# Nanobody designs against a Variovorax DUF3658 protein

The target was a DUF3658 domain-containing protein from Variovorax.

Target sequence: MPRRCKVFGRIWPEADVHPGHASWGFRTMTDNDTFDTELSPAEREQVARLPESDLALIDAALLSQVTGQWRKVARVVGMAMLSMPDHTEDVPDAFFARRVALLVESGRLESQGDLRRMRFSEVRWRSA

Starting nanobody (both chains numbered sequentially): EVQLVESGGGLVQAGGSLRLSCVASGIILKNRRMAWYRQPPGNERDWVATIVSRITLYADSVKGRFTVSRDNAKNTLYLQMNSLEPEDTATYYCWDYREKIWGQGTLVTVSS

Folding the sequences together gives this model.
């Protein structure tokens, strides 16, 4: 399951939710648990075609929802998606969640909790 | 033609519950940005709740008492209203963010 972007190329350990068994690469055959950051094959193709201008809009929308106080990632993502133009309506929330993780990795945001689960993670500005 | 049709309103005593429905035609509700609004008698429409993908957001006045959900198989948006108060009396509307349309509304009256 390798994700093919800087943050999405990292495999988050499943130890917090599922023991990180090697079989997770075959999970479509046995389990139905998924992380909020998982994209289906069709969704991966969809987001791969997004122009840079839409990526910039997504990041800007996400950043506009962040404050100096801890805020649930689910709220940041939901409010960002509501602010987006109609042509991006079909972009999955999982992709927004992945962009949050990228913003944390790049040093723009601080995080706590499991970024693979939007309701169990929080973000805020890294520096005041 | 895109239509939203609300139903499920009625008279209920304070402390009671109702479930409102919003049936959509002409659009598929799966993953749509949808909301519930309400208009108390003689007042402006107020935002109640929004659903976007798997995320739900609520006005402070209803948080913990109301739950928005959808049933993709029935193309229907729901609002479960519990612990109703007289201040919840209003005509309730569903709203689609993309088409920017309202349904006809369904009246909820909460008696003390």
């Amino acid at each position: 399951m390798p994700r093919r972007c800087k943050v999405f190329g990292r495999i988050w350990p499943e130890a917090d939710v599922h023991p990180g068994h090697a079989s997770w690469g075959f999970r479509t055959m046995t389990d139905n648990d998924t992380f909020d950051t998982e994209l289906s094959p069709a969704e991966r193709e969809q987001v791969a075609r997004l122009p840079e201008s839409d990526l910039a809009l997504i990041d800007a929308a996400l950043l506009s929802q962040v404050t100096g106080q801890w805020r649930k990632v689910a709220r940041v993502v939901g409010m960002a998606m509501l602010s987006m133009p109609d042509h991006t309506e079909d972009v999955p929330d999982a992709f927004f969640a992945r962009r949050v993780a990228l913003l944390v990795e790049s040093g723009r945001l601080e995080s706590q909790g499991d970024l693979r689960r939007m309701r169990f993670s929080e973000v805020r500005w890294r520096s005041a | 033609e895109v239509q939203l049709v609300e139903s499920g309103g009625g008279l209920v005593q304070a402390g009671g519950s109702l479930r409102l429905s919003c049936v959509a035609s002409g659009i598929i509700l799966k993953n749509r940005r949808m909301a519930w609004y309400r208009q108390p008698p003689g007042n402006e429409r107020d935002w109640v709740a929004t659903i976007v993908s798997r995320i739900t957001l609520y006005a402070d006045s209803v948080k913990g008492r109301f739950t928005v959900s959808r049933d993709n198989a029935k193309n229907t948006l729901y609002l479960q209203m519990n612990s109703l108060e007289p201040e919840d009396t209003a005509t309730y509307y569903c709203w689609d963010y993309r088409e920017k349309i309202w349904g006809q509304g369904t009246l909820v009256t909460v008696s003390s």

All structures and binding outcomes here were computed from models, and none was tested by experiment.

## CDR2 and CDR3 contacts

The starting nanobody served as the template, the best design so far. Design 1 changed its valine 52 to isoleucine, leucine 57 to isoleucine and tyrosine 97 to aspartate. All had rested on one target helix: Val52 on Gly78 and Met81, Leu57 on Met79, and Tyr97 on Leu82. Predicted affinity decreased sharply, and no reliable complex emerged. A charge beside the target's Leu82 may have been costly, but the three substitutions could not be separated.

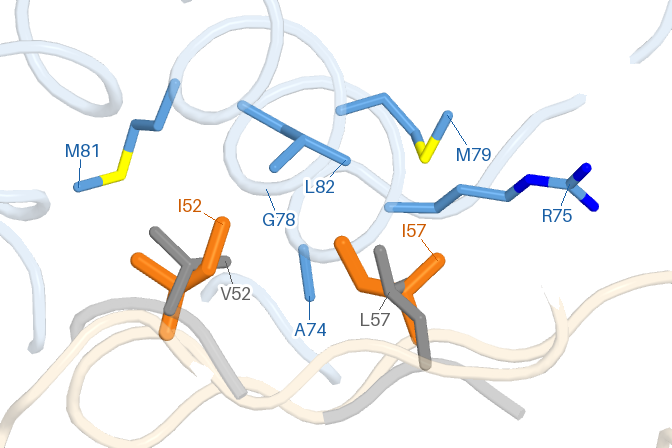
Valine 52 and leucine 57 to isoleucine near target Gly78, Met79 and Met81, with old side chains gray, new ones orange and target residues blue. Only one of the repeated predictions is pictured each time, with dashes for its possible hydrogen bonds; the text goes by what most predictions agree on, which may be fewer bonds.

Design 2 changed arginine 98 to phenylalanine in CDR3, where the arginine had formed a salt bridge with Glu89 in a target loop. The result was a large decrease in predicted affinity. The ring still touched Glu89 but could not pair with its charge. The binder also moved, and its Arg32 and Arg33 lost salt bridges to the target's Glu89 and Asp86, respectively, suggesting that these contacts depended on one another.

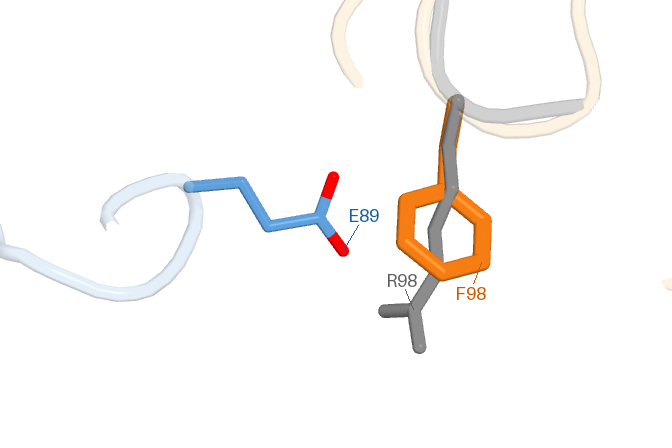
Arginine 98 to phenylalanine beside target Glu89.

Design 3 changed the same Glu89 partner, arginine 98, to asparagine. Predicted affinity decreased, though less steeply. Asn98 hydrogen-bonded to the target's Glu89, while the binder's Arg33 lost its salt bridge there. A neutral amide apparently replaced only part of what the arginine supplied.

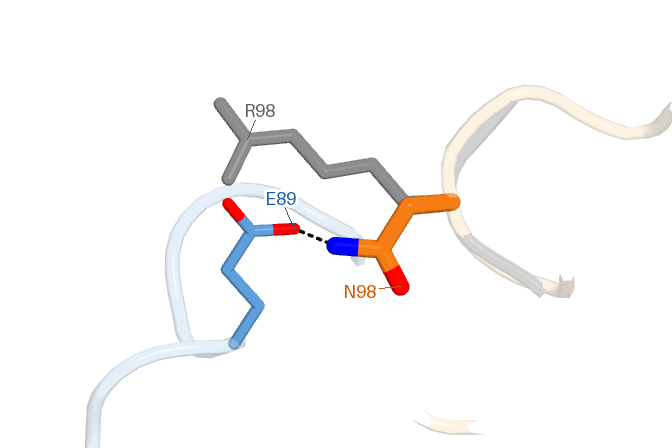
Arginine 98 to asparagine beside target Glu89.

## The arginines and their neighbours

Design 4 combined arginine 33 to tyrosine, arginine 54 to glutamate and isoleucine 55 to threonine. In CDR1, Arg33 had bridged to the target's Asp86 and Glu89 and hydrogen-bonded to the backbone of Met81 and Met84. In CDR2, Arg54 had paired with the target's Asp36 and Asp93, and Ile55 had covered Val77, Gly78 and Met118. Predicted affinity decreased greatly, with no dependable binding geometry. Lost salt bridges, an acid facing acids and a reduced hydrophobic contact were all plausible causes.

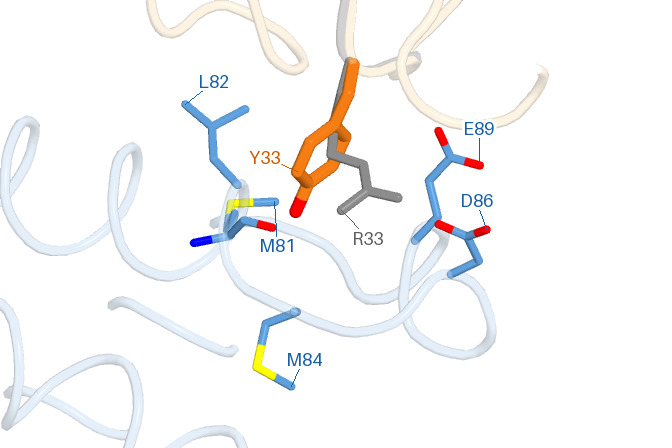
Arginine 33 to tyrosine, with target Met81, Met84, Asp86 and Glu89.

Design 5 changed arginine 33 to leucine, valine 52 to aspartate and serine 53 to threonine. Arg33 had held the target's acidic loop, Val52 had lain against its helix, and Ser53 had hydrogen-bonded to its Asp93. Again the decrease in predicted affinity was large, and the binder could not be placed with confidence. The substitutions put a hydrocarbon at a charged site and a charge at a nonpolar one, and either might have sufficed.

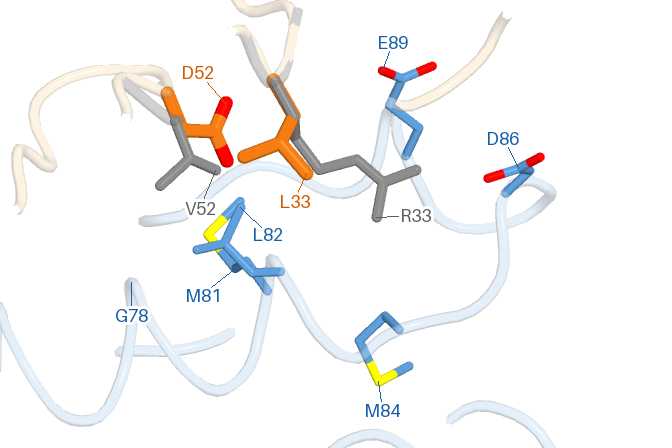
Arginine 33 to leucine and valine 52 to aspartate, with target Gly78, Met81, Asp86 and Glu89.

In design 6, arginine 54 went to lysine, arginine 98 to tyrosine and lysine 100 to arginine. Arg54 had bridged to the target's Asp36 and Asp93 and Arg98 to Glu89, whereas Lys100 had only grazed Asp86. Predicted affinity decreased heavily, leaving no trustworthy complex. Tyr98 was the likeliest cause, given design 2, though it was never tried alone.

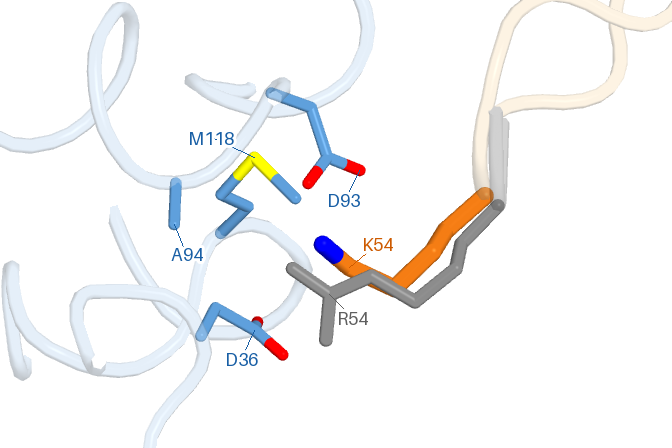
Arginine 54 to lysine near target Asp36 and Asp93.

Design 7 changed arginine 32 to glutamate, isoleucine 55 to valine and tyrosine 97 to asparagine. The old residues had contacted the target's Glu89, its Val77, Gly78 and Met118 patch, and its Leu82, respectively. A steep decrease in predicted affinity followed, and the binding mode was uncertain. Glu32 could have turned a salt bridge into repulsion, while the other two substitutions removed nonpolar surface.

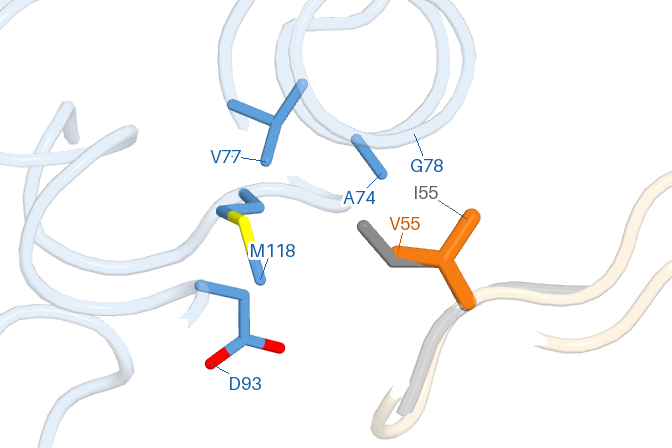
Isoleucine 55 to valine near target Val77, Gly78 and Met118.

## The helix face and its edges

Design 8 changed only valine 52 to histidine, at the contact with the target's Gly78 and Met81. Predicted affinity decreased sharply, and the model found no convincing placement. Glycine lets a partner approach a helix closely, so a larger, polar ring probably did not fit where the compact valine had.

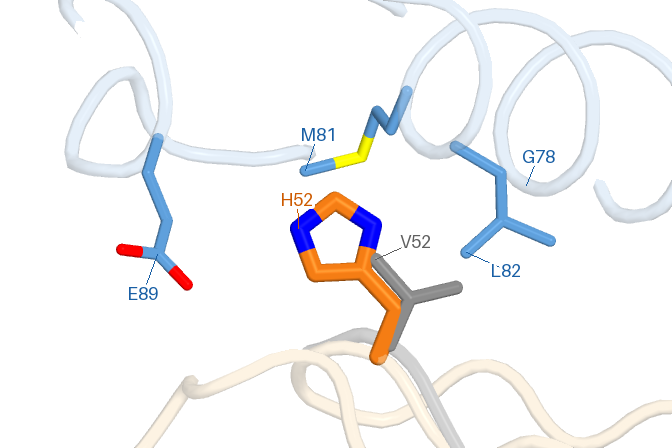
Valine 52 to histidine, with target Gly78, Met81 and Leu82.

Design 9 changed leucine 57 to phenylalanine. The leucine had touched the target's Met79. Predicted affinity increased, and this design became the template. With the binder slightly differently seated, Phe57 reached the target's Gly78 as well as Met79. A flat ring probably covered the surface left open by the glycine better than leucine had.

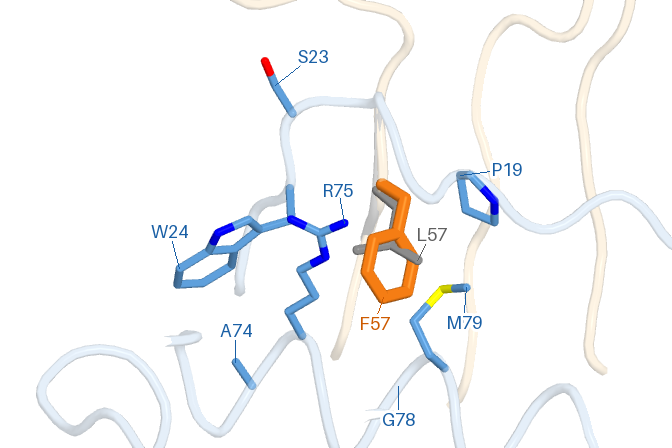
Leucine 57 to phenylalanine, with target Arg75, Gly78 and Met79.

Design 10 added asparagine 31 to histidine, tyrosine 97 to leucine and glutamate 99 to threonine. Asn31 had brushed the target's Glu89 and Asp90, Tyr97 had leaned on Leu82, and Glu99 had made no lasting contact. Predicted affinity increased again, and all three substitutions joined Phe57 in the template. The binder resettled with His31 against the target's Asp90, Leu97 against Phe8, and Val52 in contact with Gly78. These contacts may have helped, as may shedding a negative charge near an acidic surface, but no single substitution could be credited.

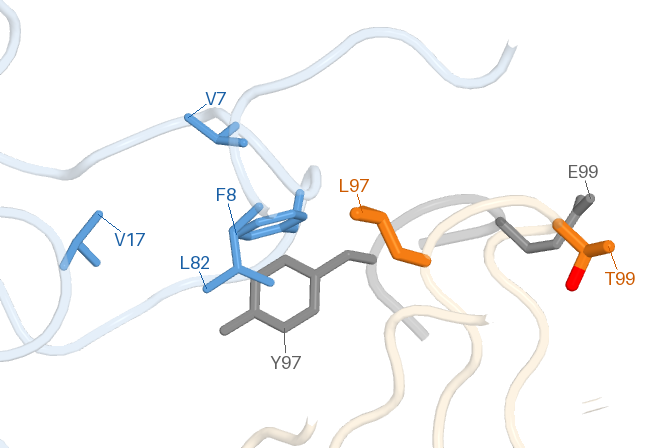
Tyrosine 97 to leucine and glutamate 99 to threonine, with target Phe8 and Leu82.

## Position 54 and the surrounding loops

Design 11 changed arginine 54 to serine, phenylalanine 57 to tryptophan and arginine 98 to asparagine. In the template, Arg54 had bridged to the target's Asp36 and Asp93, Phe57 had covered Gly78, Met79 and Leu82, and Arg98 had lain along Asp86 and paired with Glu89. Predicted affinity decreased greatly. In the displaced binder, Ser54 made only glancing contacts, Trp57 missed the target's Gly78, and Asn98 offered Glu89 a hydrogen bond without a charge. Asn98 had already been unfavorable alone and probably contributed.

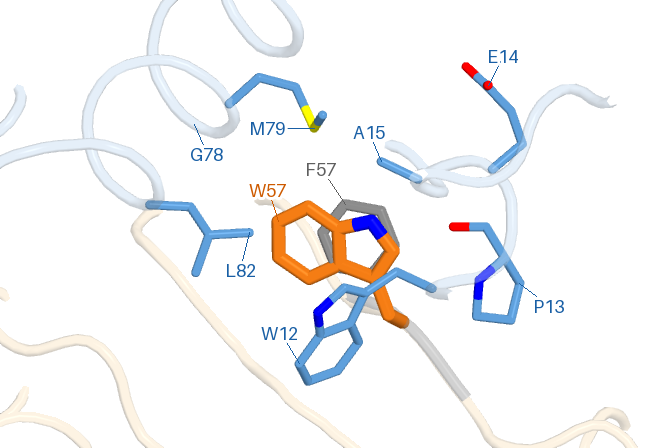
Phenylalanine 57 to tryptophan, with target Gly78, Met79 and Leu82.

Design 12 changed arginine 54 to histidine, leucine 97 to tryptophan and arginine 98 to histidine. The arginines had formed the salt bridges just described, and Leu97 had touched the target's Phe8. There was a large decrease in predicted affinity. His54 and His98 hydrogen-bonded to the target's Asp93 and Glu89, respectively, and Trp97 left Phe8. The binder's Arg33 also lost its bridge to Glu89, so a weakened hold on the acidic loop was a likely factor.

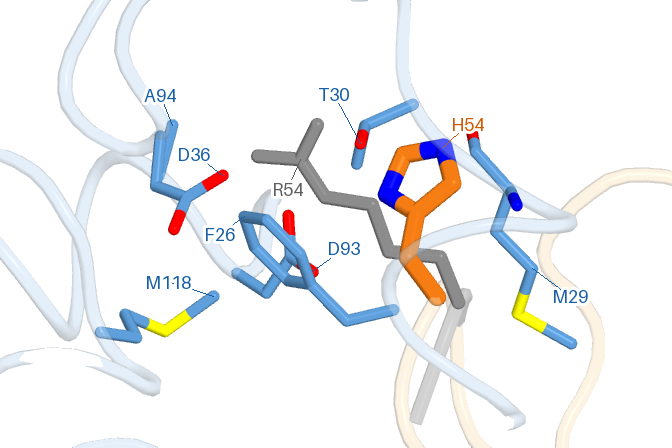
Arginine 54 to histidine near target Asp36 and Asp93.

Design 13 brought together arginine 33 to asparagine, phenylalanine 57 to tryptophan and tyrosine 58 to tryptophan. Arg33 had engaged the target's Asp86, Glu89 and nearby backbone, Phe57 had covered the helix, and Tyr58 had no consistent partner. Predicted affinity decreased heavily. Both tryptophans reached the target's Trp24, but Asn33 lacked the salt bridges and the hydrogen bonds to the Met81, Leu82 and Met84 backbone. New peripheral contacts apparently could not make up for those losses.

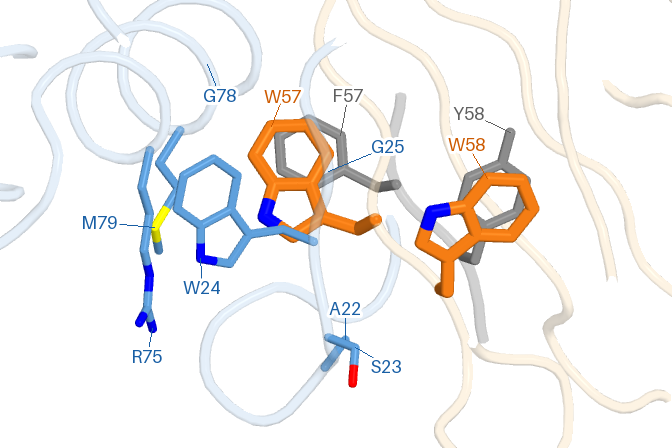
Phenylalanine 57 and tyrosine 58 to tryptophan, with target Ser23, Trp24 and Met79.

Design 14 changed only arginine 54 to serine, removing the partner of the target's Asp36 and Asp93. Predicted affinity was essentially unchanged, and the template was kept. Ser54 hydrogen-bonded to the target's Asp93 and Arg119, and the binder's Ser53 gained contact with Met81. These contacts seemed to compensate for the salt bridges, which pointed to positions 57 and 98 as the likelier causes in design 11.

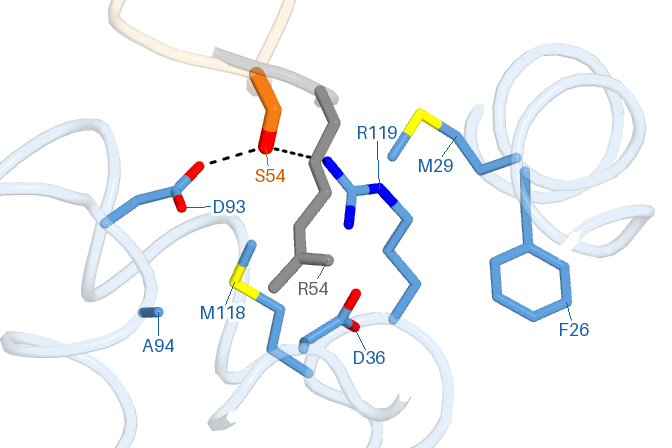
Arginine 54 to serine, with target Asp36, Asp93 and Arg119.

Design 15 changed arginine 54 to methionine, isoleucine 55 to valine and tyrosine 58 to asparagine. Arg54 had faced the two target aspartates, Ile55 had sat on Val77, Gly78 and Met118, and Tyr58 had been largely free. Predicted affinity decreased sharply. Met54 lay against the target's Ala74, Met118 and Arg119, Val55 lost Val77 and Met118, and Asn58 made only faint contacts. The binder's Arg32 traded the target's Glu89 for Asp90, suggesting that changes in CDR2 had disturbed the whole interface.

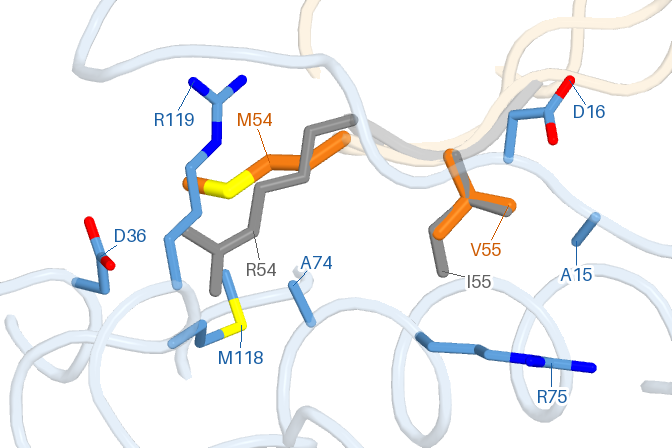
Arginine 54 to methionine and isoleucine 55 to valine, with target Asp36, Ala74 and Met118.

## The CDR2 flank and the acidic loop

Design 16 changed tyrosine 58 to arginine, at a position without a stable target contact. Predicted affinity stayed about level, so the template stood. Arg58 made a main-chain hydrogen bond with the target's Ser23, while the binder's Val52 lost contact with Gly78.

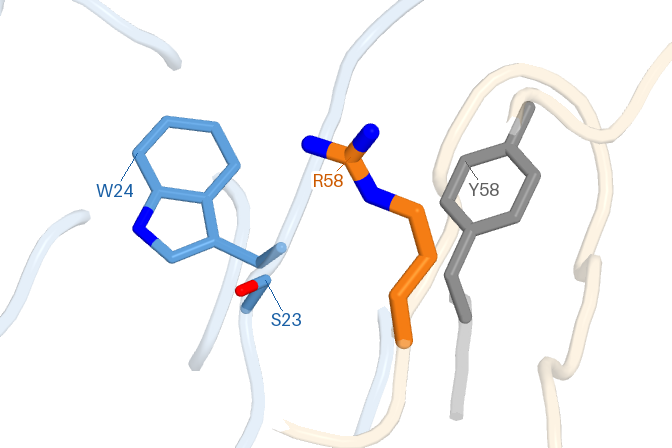
Tyrosine 58 to arginine near target Ser23 and Trp24.

Design 17 changed the same unengaged tyrosine 58 to histidine. Predicted affinity again held steady, and Tyr58 was retained. His58 formed the same bond to the target's Ser23. Since that bond used only backbone atoms, the side chain probably mattered little.

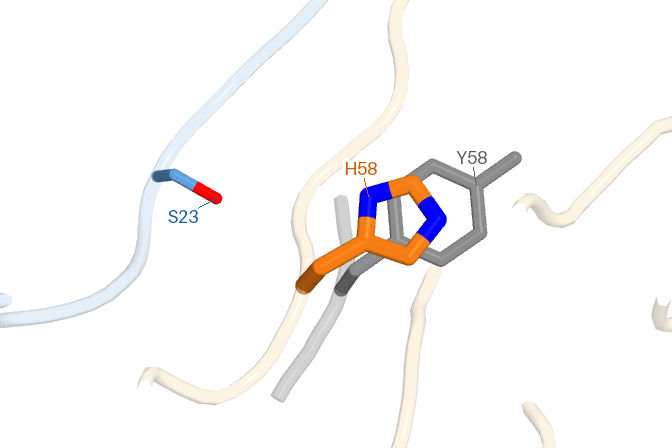
Tyrosine 58 to histidine near target Ser23.

Design 18 changed isoleucine 51 to threonine, arginine 54 to lysine and phenylalanine 57 to alanine. Ile51 had not engaged the target, Arg54 had paired with its Asp36 and Asp93, and Phe57 had covered its Gly78, Met79 and Leu82. The decrease in predicted affinity was large. Lys54 kept the bridge to Asp36 but came near the target's positive Arg119, and neither Thr51 nor Ala57 made lasting contact. Losing the ring was a likely cause, given design 9, although it was not isolated.

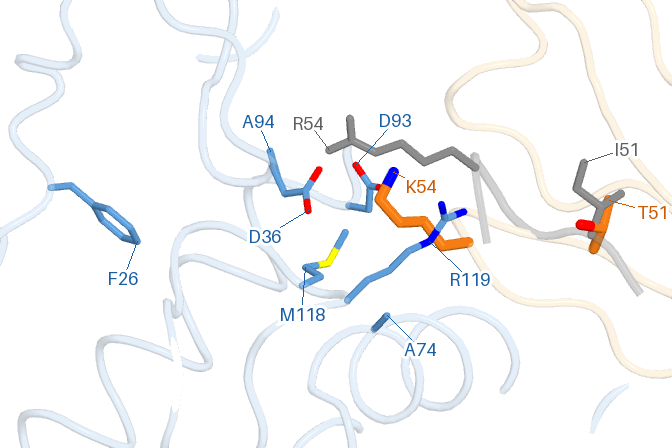
Arginine 54 to lysine and isoleucine 51 to threonine, with target Asp36, Asp93 and Arg119.

Design 19 changed arginine 98 to leucine. The arginine had touched the target's Asp86 and bridged to Glu89. Predicted affinity decreased greatly. Leu98 touched only Asp86, and the binder's Leu97 came away from the target's Phe8. As with phenylalanine, a nonpolar side chain appeared ill suited to these carboxylates.

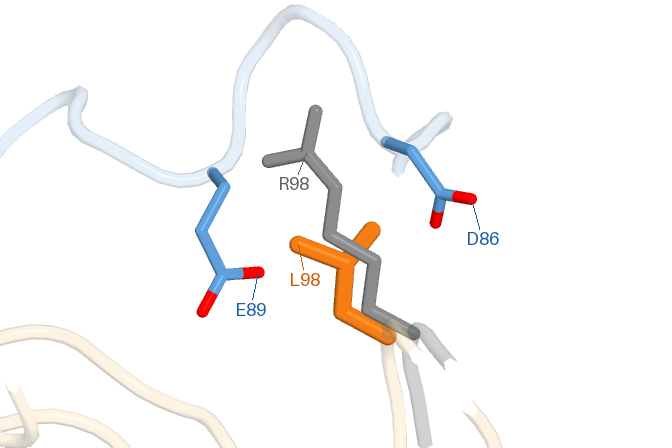
Arginine 98 to leucine beside target Asp86 and Glu89.

## What the target wants from a binder

Design 10 was the best overall, with a confidently modelled interface and much higher predicted affinity than the start. It carried His31, Phe57, Leu97 and Thr99.

Final nanobody: EVQLVESGGGLVQAGGSLRLSCVASGIILKHRRMAWYRQPPGNERDWVATIVSRITFYADSVKGRFTVSRDNAKNTLYLQMNSLEPEDTATYYCWDLRTKIWGQGTLVTVSS

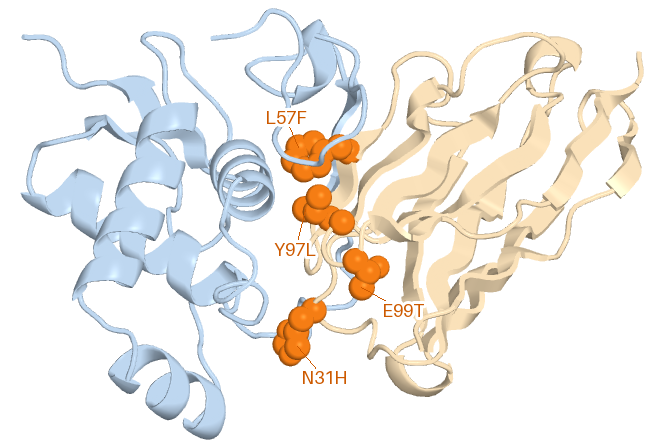
The final complex, with the target pale blue, the binder pale orange and the side chains that differ from the start as orange spheres.

The predictions favored positive charge against the target's Asp86 and Glu89, supplied by the binder's Arg32, Arg33 and Arg98. The evidence was clearest at position 98, where asparagine lowered predicted affinity and nonpolar residues lowered it far more. Arg33 also bonded to the target's backbone, but it and Arg32 were only replaced alongside other residues.

On the target helix from Val77 to Leu82, the predictions favored closely fitted hydrophobic side chains: compact Val52, Ile55 and the flat ring of Phe57. The binder's His31 against the target's Asp90 and Leu97 against Phe8 were favored as a group with Thr99. There was more freedom at binder position 54, which accepted serine as well as arginine, and at position 58, which accepted arginine or histidine.

The models argued against removing positive charge opposite the acidic loop and against a bulky polar residue at position 52. With less certainty, since these came only in combinations, they disfavored acids facing the helix or the target's carboxylates, smaller residues at position 55, and alanine or tryptophan at position 57.